Q: A phenylalanine on a strand sits at the center of this site on the DUF4286 domain-containing protein from Riemerella.

The target is: MSILSLTFHCEQGSISEWKTYFNKSIISHYKKTQNLKHYIASEVETERLQEGINFNFLLVFGTAEDRTNFITNELPNITMEVEKIFGDRVLVFATLLNPTSFNL

The starting 87-residue minibinder is: GRLRLRVILNRRNARRLRRKLRRAIRESPENSDDYKYSRKFLKQVEEYLEKGKKIEVEVELSVEEFQELMIRAFGYAGGFIFIIEEI

Computed backbone of the complex, before any changes:
Amino acid sequence: MSILSLTFHCEQGSISEWKTYFNKSIISHYKKTQNLKHYIASEVETERLQEGINFNFLLVFGTAEDRTNFITNELPNITMEVEKIFGDRVLVFATLLNPTSFNL
Amino acid sequence: GRLRLRVILNRRNARRLRRKLRRAIRESPENSDDYKYSRKFLKQVEEYLEKGKKIEVEVELSVEEFQELMIRAFGYAGGFIFIIEEI
Repeated sequence: MSILSLTFHCEQGSISEWKTYFNKSIISHYKKTQNLKHYIASEVETERLQEGINFNFLLVFGTAEDRTNFITNELPNITMEVEKIFGDRVLVFATLLNPTSFNL
Repeated sequence: GRLRLRVILNRRNARRLRRKLRRAIRESPENSDDYKYSRKFLKQVEEYLEKGKKIEVEVELSVEEFQELMIRAFGYAGGFIFIIEEI
């Protein structure tokens, strides 16, 4: 079980537009990813950010190979699409997580 | 913590990242993590632009600390993605 955690940091003035795009374009398209076992999409709850908000998309793959395949083949497309629409207003992080304990 | 970081970008966005890293270096205290890691990234970006080498950096930060550093130091910088691995 191999997890890819995508974090999108969105500029304050773009939050409403990003929410629509995130749900209708990112989540709706990539929740159907081949070999994806589970996904969780979340708004990150925090008081640390002075401006903006973080959105998270957790992708659960059965194998590290399937996760690597997504990083290689799909993630660059996500970055390119986000830049085209939002320019510099959204920053993307991808964190590799290997579960040590889970109940799914 | 300790991270291995890779960056997925194209040449156009590498030049934009270079500009932001240079600004971060100018604006950060020389004894800060922002200065230290901006210089590390800048060297890798310059090698990518000159020789086509992949950008890879190791940092002694937690994932949250790295994300906060990047948001703070670089502001909003689209067109690339940080791949974060704990080591």

How do they meet?

A: The binder's third helix covers that residue, target Phe93, its third strand pairs with the target's strand, and its first helix faces target Glu83 and Asp88. All structures, gains and losses here are computed, not measured.

Q: Would swapping the start for a p.Arg12Phe, p.Gln67Trp design improve our binder?

A: No, a large predicted setback. In the binder, Arg12 forms a salt bridge with target Glu83, and Gln67 lies against target Phe93. The variant has no reliable pose, and neither substitution can be singled out. The start remains the baseline, the best design so far.

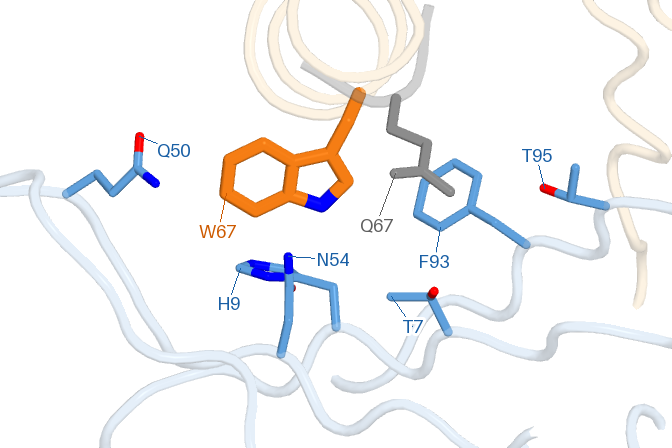
Binder p.Gln67Trp near target Phe93 and Thr95, with the old side chain gray, the new one orange and target residues blue. In every panel, a dashed line is a polar contact in that particular model; only those that persist from model to model count as bonds in the text.

Q: I wonder whether p.Ile81Lys makes a weaker binder.

A: Yes, far weaker in the prediction. Ile81, on the pairing strand, rests against target Leu75 and Val92. Burying a charge there is probably costly, and no dependable complex emerges.

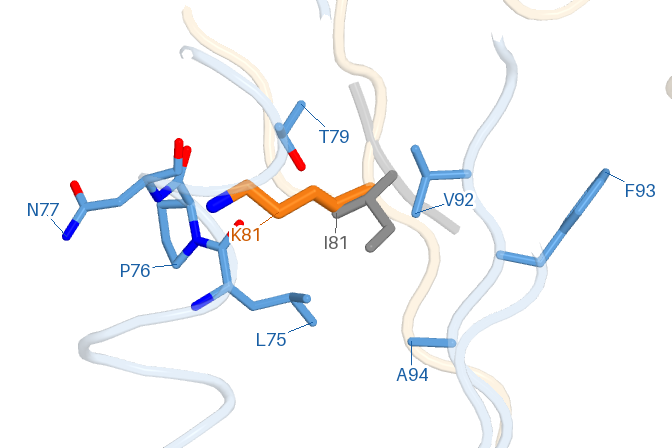
Binder p.Ile81Lys, overlaid on the earlier pose, near target Leu75 and Val92.

Q: Do p.Arg16Pro and p.Ile84Arg compromise binding?

A: Yes, the modelled loss is severe, with no clear pose. Binder Arg16 pairs with target Glu83 and Asp88, while binder Ile84 covers target Phe93 and Thr95. Proline could disrupt the helix, arginine could spoil the nonpolar contact, or both.

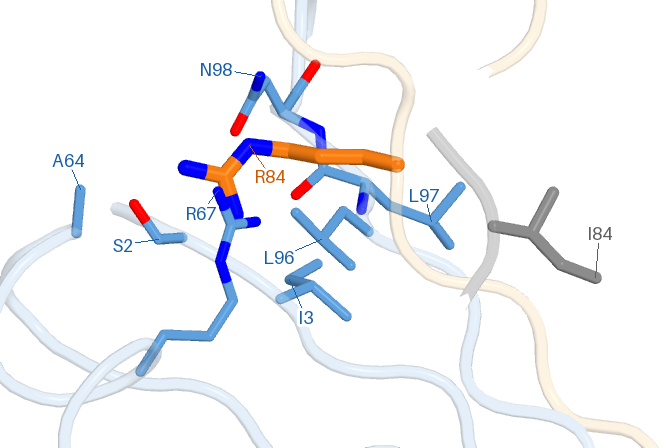
Binder p.Ile84Arg, overlaid on the earlier pose, near target Leu96 and Leu97.

Q: Say we introduce p.Tyr76Lys. Gain, loss or no real change?

A: A predicted gain, and the new baseline. The loop tyrosine hydrogen-bonds to target His9 and contacts Glu11, Asp88 and Arg89, whereas lysine only grazes Glu11 and Asp88. Binder Ala77 takes over from Gly78 in bonding to target Asp88. These sparser contacts don't readily explain the gain.

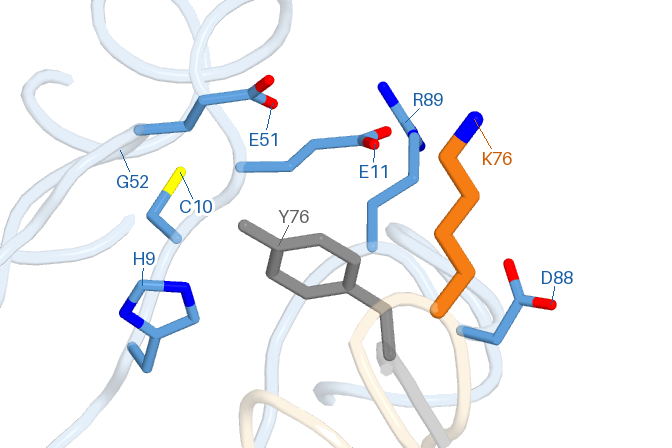
Binder p.Tyr76Lys beside target His9, Glu11 and Asp88.

Q: Evaluate the effect of p.Lys76Ala on affinity.

A: Computed affinity increases, so alanine stays. It nestles against target Glu11 and Arg89. Binder Gly78 regains its bond to target Asp88, and binder Lys20 adds a salt bridge there. A small side chain may let the loop settle closer.

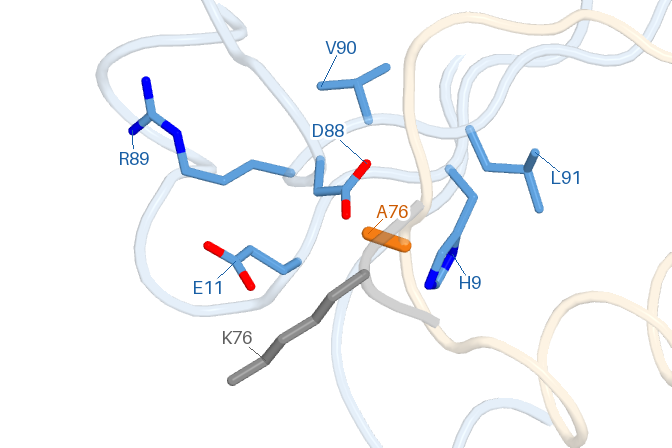
Binder p.Lys76Ala beside target Glu11 and Arg89.

Q: Do p.Glu68Tyr, p.Phe82Ala and p.Glu85Ala strengthen binding?

A: No, predicted binding gets much weaker, and the placement is uncertain. The binder gives up Glu68's salt bridge to target Arg48 and Phe82's ring against target Leu91 and Phe93. Its Glu85 only brushes target Leu96, making that the least likely cause, though none is isolated.

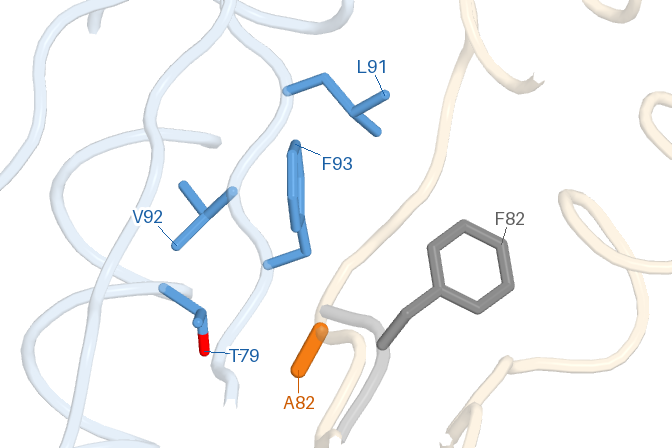
Binder p.Phe82Ala beside target Leu91 and Phe93.

Q: Would trading the baseline for p.Phe80Val be an improvement?

A: No, a modelled setback. Phe80 in the binder's loop leans on target Leu91, while valine merely skims Val92 and is probably too short. Binder Ile8 also loses contact with target Leu75 and Pro76.

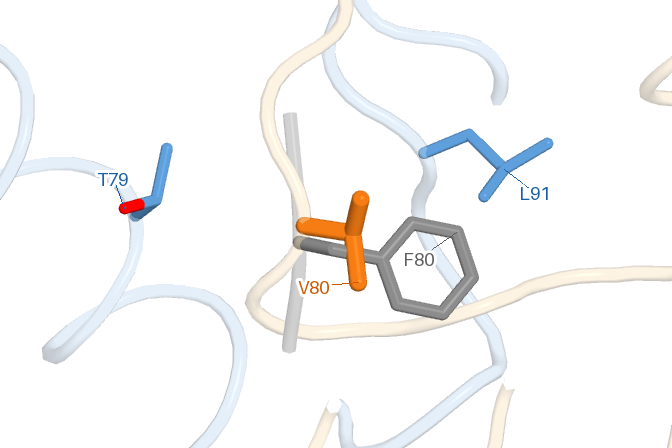
Binder p.Phe80Val near target Thr79 and Leu91.

Q: Might p.Ile8Gln with p.Ile81Ala make a weaker binder?

A: Stronger, in fact, by prediction, and both carry forward. On the first strand, position 8 exchanges packing against target Leu75 and Pro76 for a hydrogen bond to the backbone of target Ile71. Binder Ala81 covers less than isoleucine but still meets target Leu75 and Val92. Either substitution could be responsible.

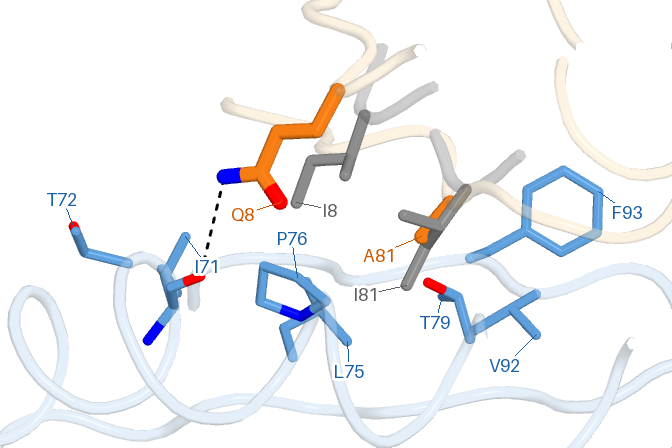
Binder p.Ile8Gln and p.Ile81Ala near target Ile71, Leu75 and Val92.

Q: Does p.Gly78Asn compromise binding relative to the baseline?

A: Yes, predicted binding suffers badly. Glycine's backbone hydrogen bond to target Asp88 disappears, asparagine hardly engages, and binder Phe80 leaves target Leu91. The loop may need a backbone shape that glycine adopts most easily.

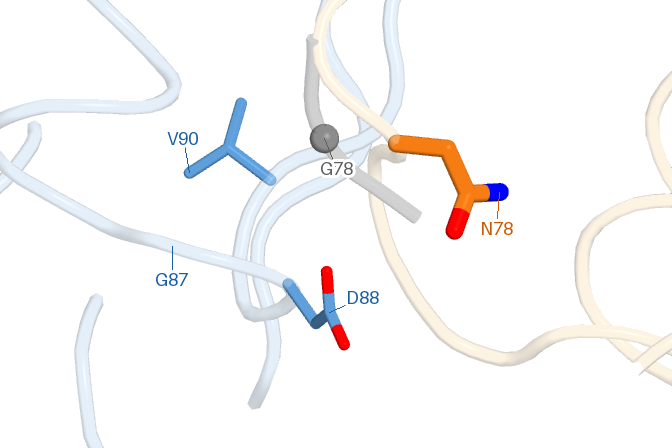
Binder p.Gly78Asn near target Gly87, Asp88 and Val90.

Q: Suppose we combine p.Arg16Lys, p.Phe74Leu and p.Phe80Ile. Gain, loss or neither?

A: A computed gain, and all three join the baseline. Binder Lys16 keeps the salt bridge to target Asp88 but drops Glu83, to which binder Asn13 now hydrogen-bonds. Binder Ile80 preserves packing on target Leu91, which Leu74 faintly touches where the binder's Phe74 has no stable contact. The credit belongs to the set.

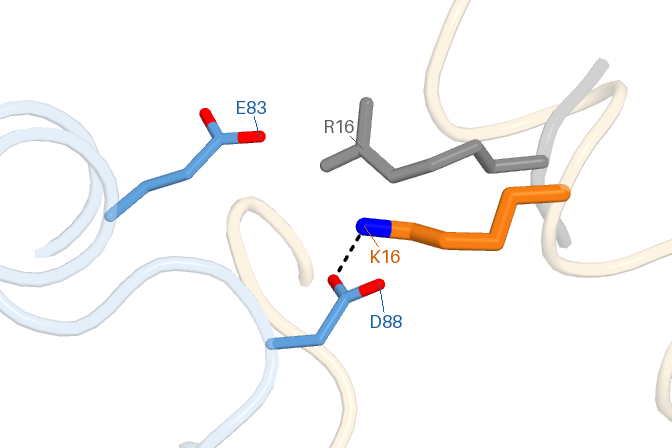
Binder p.Arg16Lys beside target Glu83 and Asp88.

Q: How do p.Lys16Arg and p.Ile84Leu affect affinity?

A: Expected affinity decreases sharply. Binder Leu84 retains the backbone bonds to target Ala94 and Leu96 but loses Phe93. Binder Arg16 reaches target Glu83, while binder Arg12 loses its bridge there. Isoleucine's shape may suit the strand better, but the effects aren't separated.

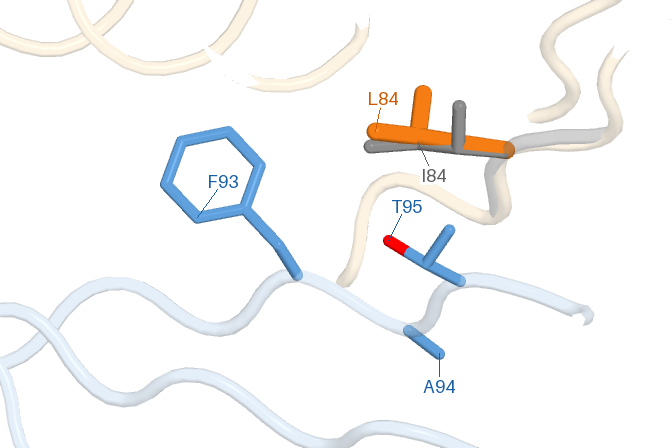
Binder p.Ile84Leu beside target Phe93, Ala94 and Thr95.

Q: Does combining p.Gln8His, p.Phe82Tyr and p.Ile84Val strengthen binding?

A: No, modelled binding gets far weaker. Histidine touches target Ile71 without glutamine's hydrogen bond, tyrosine loses target Leu91, and valine loses target Phe93 and Thr95. The strand's backbone bonds survive, suggesting that pairing alone is insufficient.

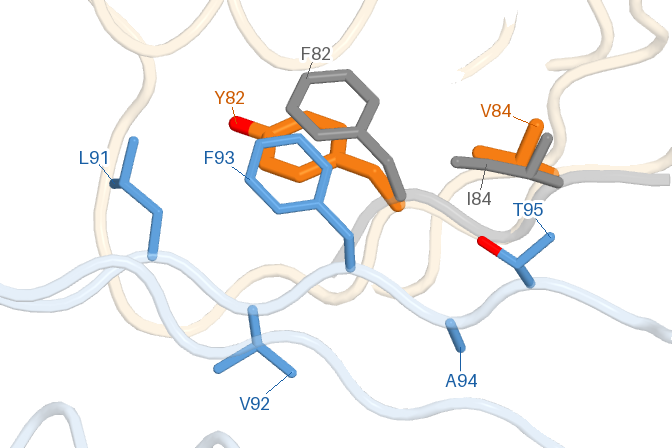
Binder p.Phe82Tyr and p.Ile84Val along target Leu91 to Thr95.

Q: Would a design with p.Ile71Lys and p.Ile80Phe improve on the baseline?

A: No, a major predicted setback, without a trustworthy pose. The binder's Ile71, on the third helix, sits against target His9 and Phe93. Both isoleucine and phenylalanine at position 80 reach target Leu91 in earlier baselines, so the lysine is the likelier cause.

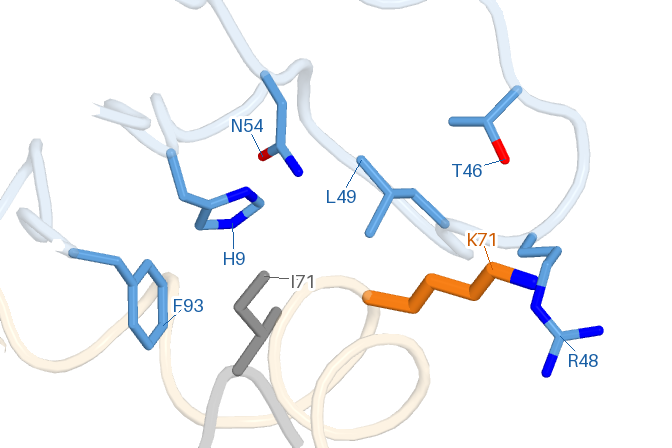
Binder p.Ile71Lys, overlaid on the earlier pose, near target His9 and Phe93.

Q: Can you tell me whether p.Ile71His alone weakens the binder?

A: Yes, it is predicted to be much weaker, again with no settled pose. A flat, polar ring seems a poor replacement for isoleucine's hydrocarbon against target His9 and Phe93.

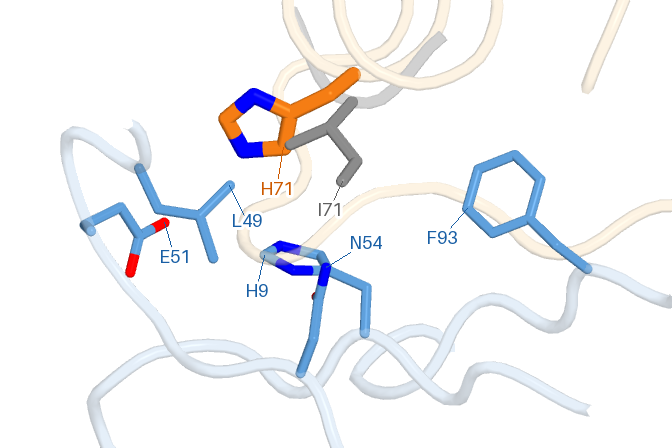
Binder p.Ile71His, overlaid on the earlier pose, near target His9 and Phe93.

Q: Do p.Gln8Tyr and p.Gly78His compromise binding?

A: Yes, heavily, as modelled. Tyrosine scarcely reaches target Ile71, forfeiting glutamine's hydrogen bond. Histidine does bond to target Asp88, but binder Ala77 loses its backbone bond there and binder Ile80 leaves target Leu91. Both sites may contribute.

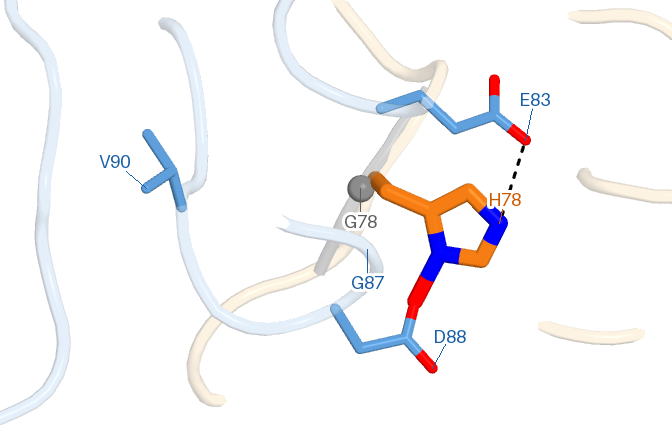
Binder p.Gly78His near target Glu83 and Asp88.

Q: Say we put in p.Gly78Lys. Gain, loss or no real change?

A: A large predicted loss. Lysine lies against target Asp88 without a salt bridge, and glycine's backbone bond is gone. As with asparagine and histidine, a side chain here appears to disturb the loop's fit.

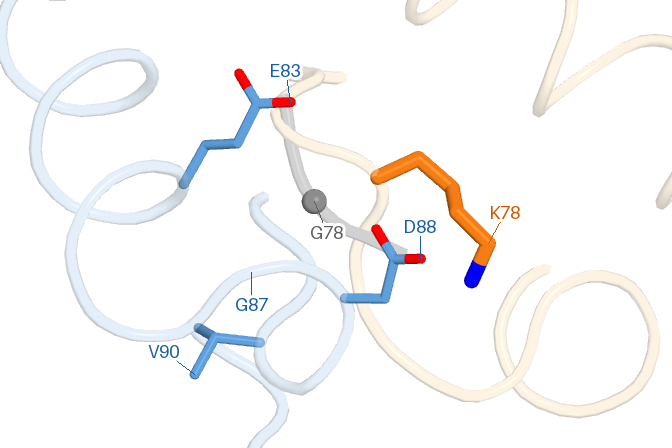
Binder p.Gly78Lys near target Gly87 and Asp88.

Q: Assess the effect of p.Lys16Ile with p.Ala81Leu on affinity.

A: Computed affinity decreases. Leucine touches more than alanine does, adding target Leu75, Thr79 and Phe93. However, isoleucine abandons the salt bridge to target Asp88, and binder Gln8 loses its contacts, perhaps through crowding by leucine.

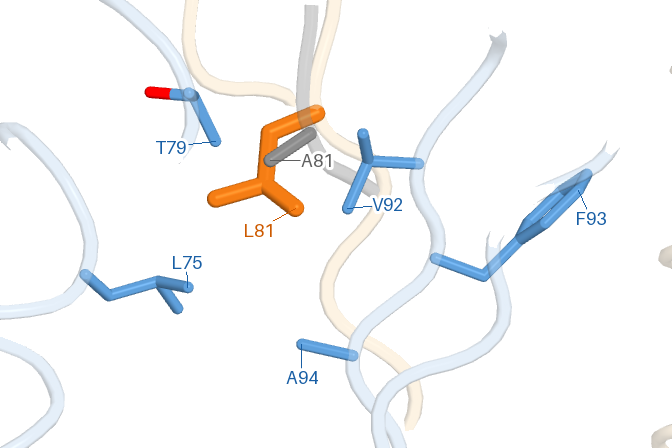
Binder p.Ala81Leu among target Leu75, Thr79 and Val92.

Q: Do p.Gln8Thr and p.Ile80Val strengthen binding?

A: No, predicted binding is far weaker, with no convincing pose. Both side chains shorten, so threonine may miss the backbone of target Ile71, and valine may again fall short of target Leu91.

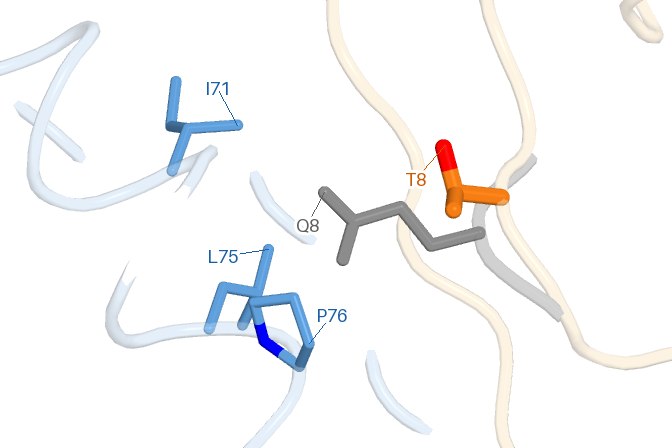
Binder p.Gln8Thr, overlaid on the earlier pose, near target Ile71, Leu75 and Pro76.

Q: Would switching to p.Asn13Asp improve the binder?

A: No, a large computed setback. Asparagine on the first helix hydrogen-bonds to target Glu83, whereas aspartate holds no lasting contact, plausibly because the negative charges repel. Binder Gln8 also disengages.

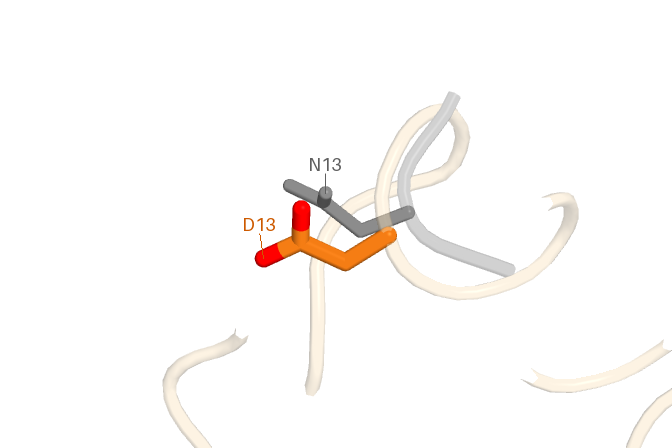
Binder p.Asn13Asp, with the old binder overlaid on the new pose and no target residue close enough to draw.

Q: Which design is best overall?

A: The one carrying p.Ile8Gln, p.Arg16Lys, p.Phe74Leu, p.Tyr76Ala, p.Phe80Ile and p.Ile81Ala. It is predicted to bind far better than the start, with a confidently modelled interface.

Its sequence is: GRLRLRVQLNRRNARKLRRKLRRAIRESPENSDDYKYSRKFLKQVEEYLEKGKKIEVEVELSVEEFQELMIRALGAAGGIAFIIEEI

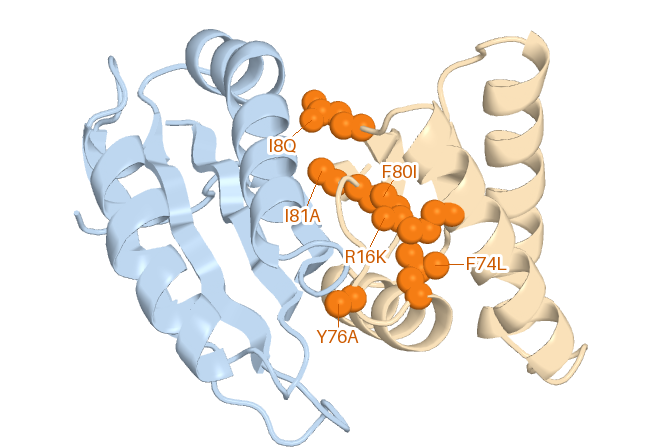
The final complex, with the target pale blue, the binder pale orange and side chains that differ from the start as orange spheres.

Q: What does this target want from a binder?

A: The predictions favor strand pairing supported by well-fitted nonpolar side chains. Binder Phe82 and Ile84 bond to the backbone of target Val92, Ala94 and Leu96 while covering Leu91, Phe93 and Thr95. Binder Phe66, Gln67, Met70 and Ile71 surround target Phe93, and isoleucine or phenylalanine at binder position 80 reaches target Leu91.

Around that core, they favor a compact binder loop with Ala76 and Gly78, and the hydrogen-bonding Gln8 together with a small Ala81. Binder Arg12, Asn13 and Lys16 offer positive charge and hydrogen-bond donors to target Glu83 and Asp88, while binder Glu68 complements target Arg48.

On the binder, they argue against lysine at 81, polar residues at 71, replacing Gly78, valine at 80 and negative charge at 13. Designs altering Phe82 or Ile84 also fare poorly, even with conservative replacements, though always alongside other substitutions.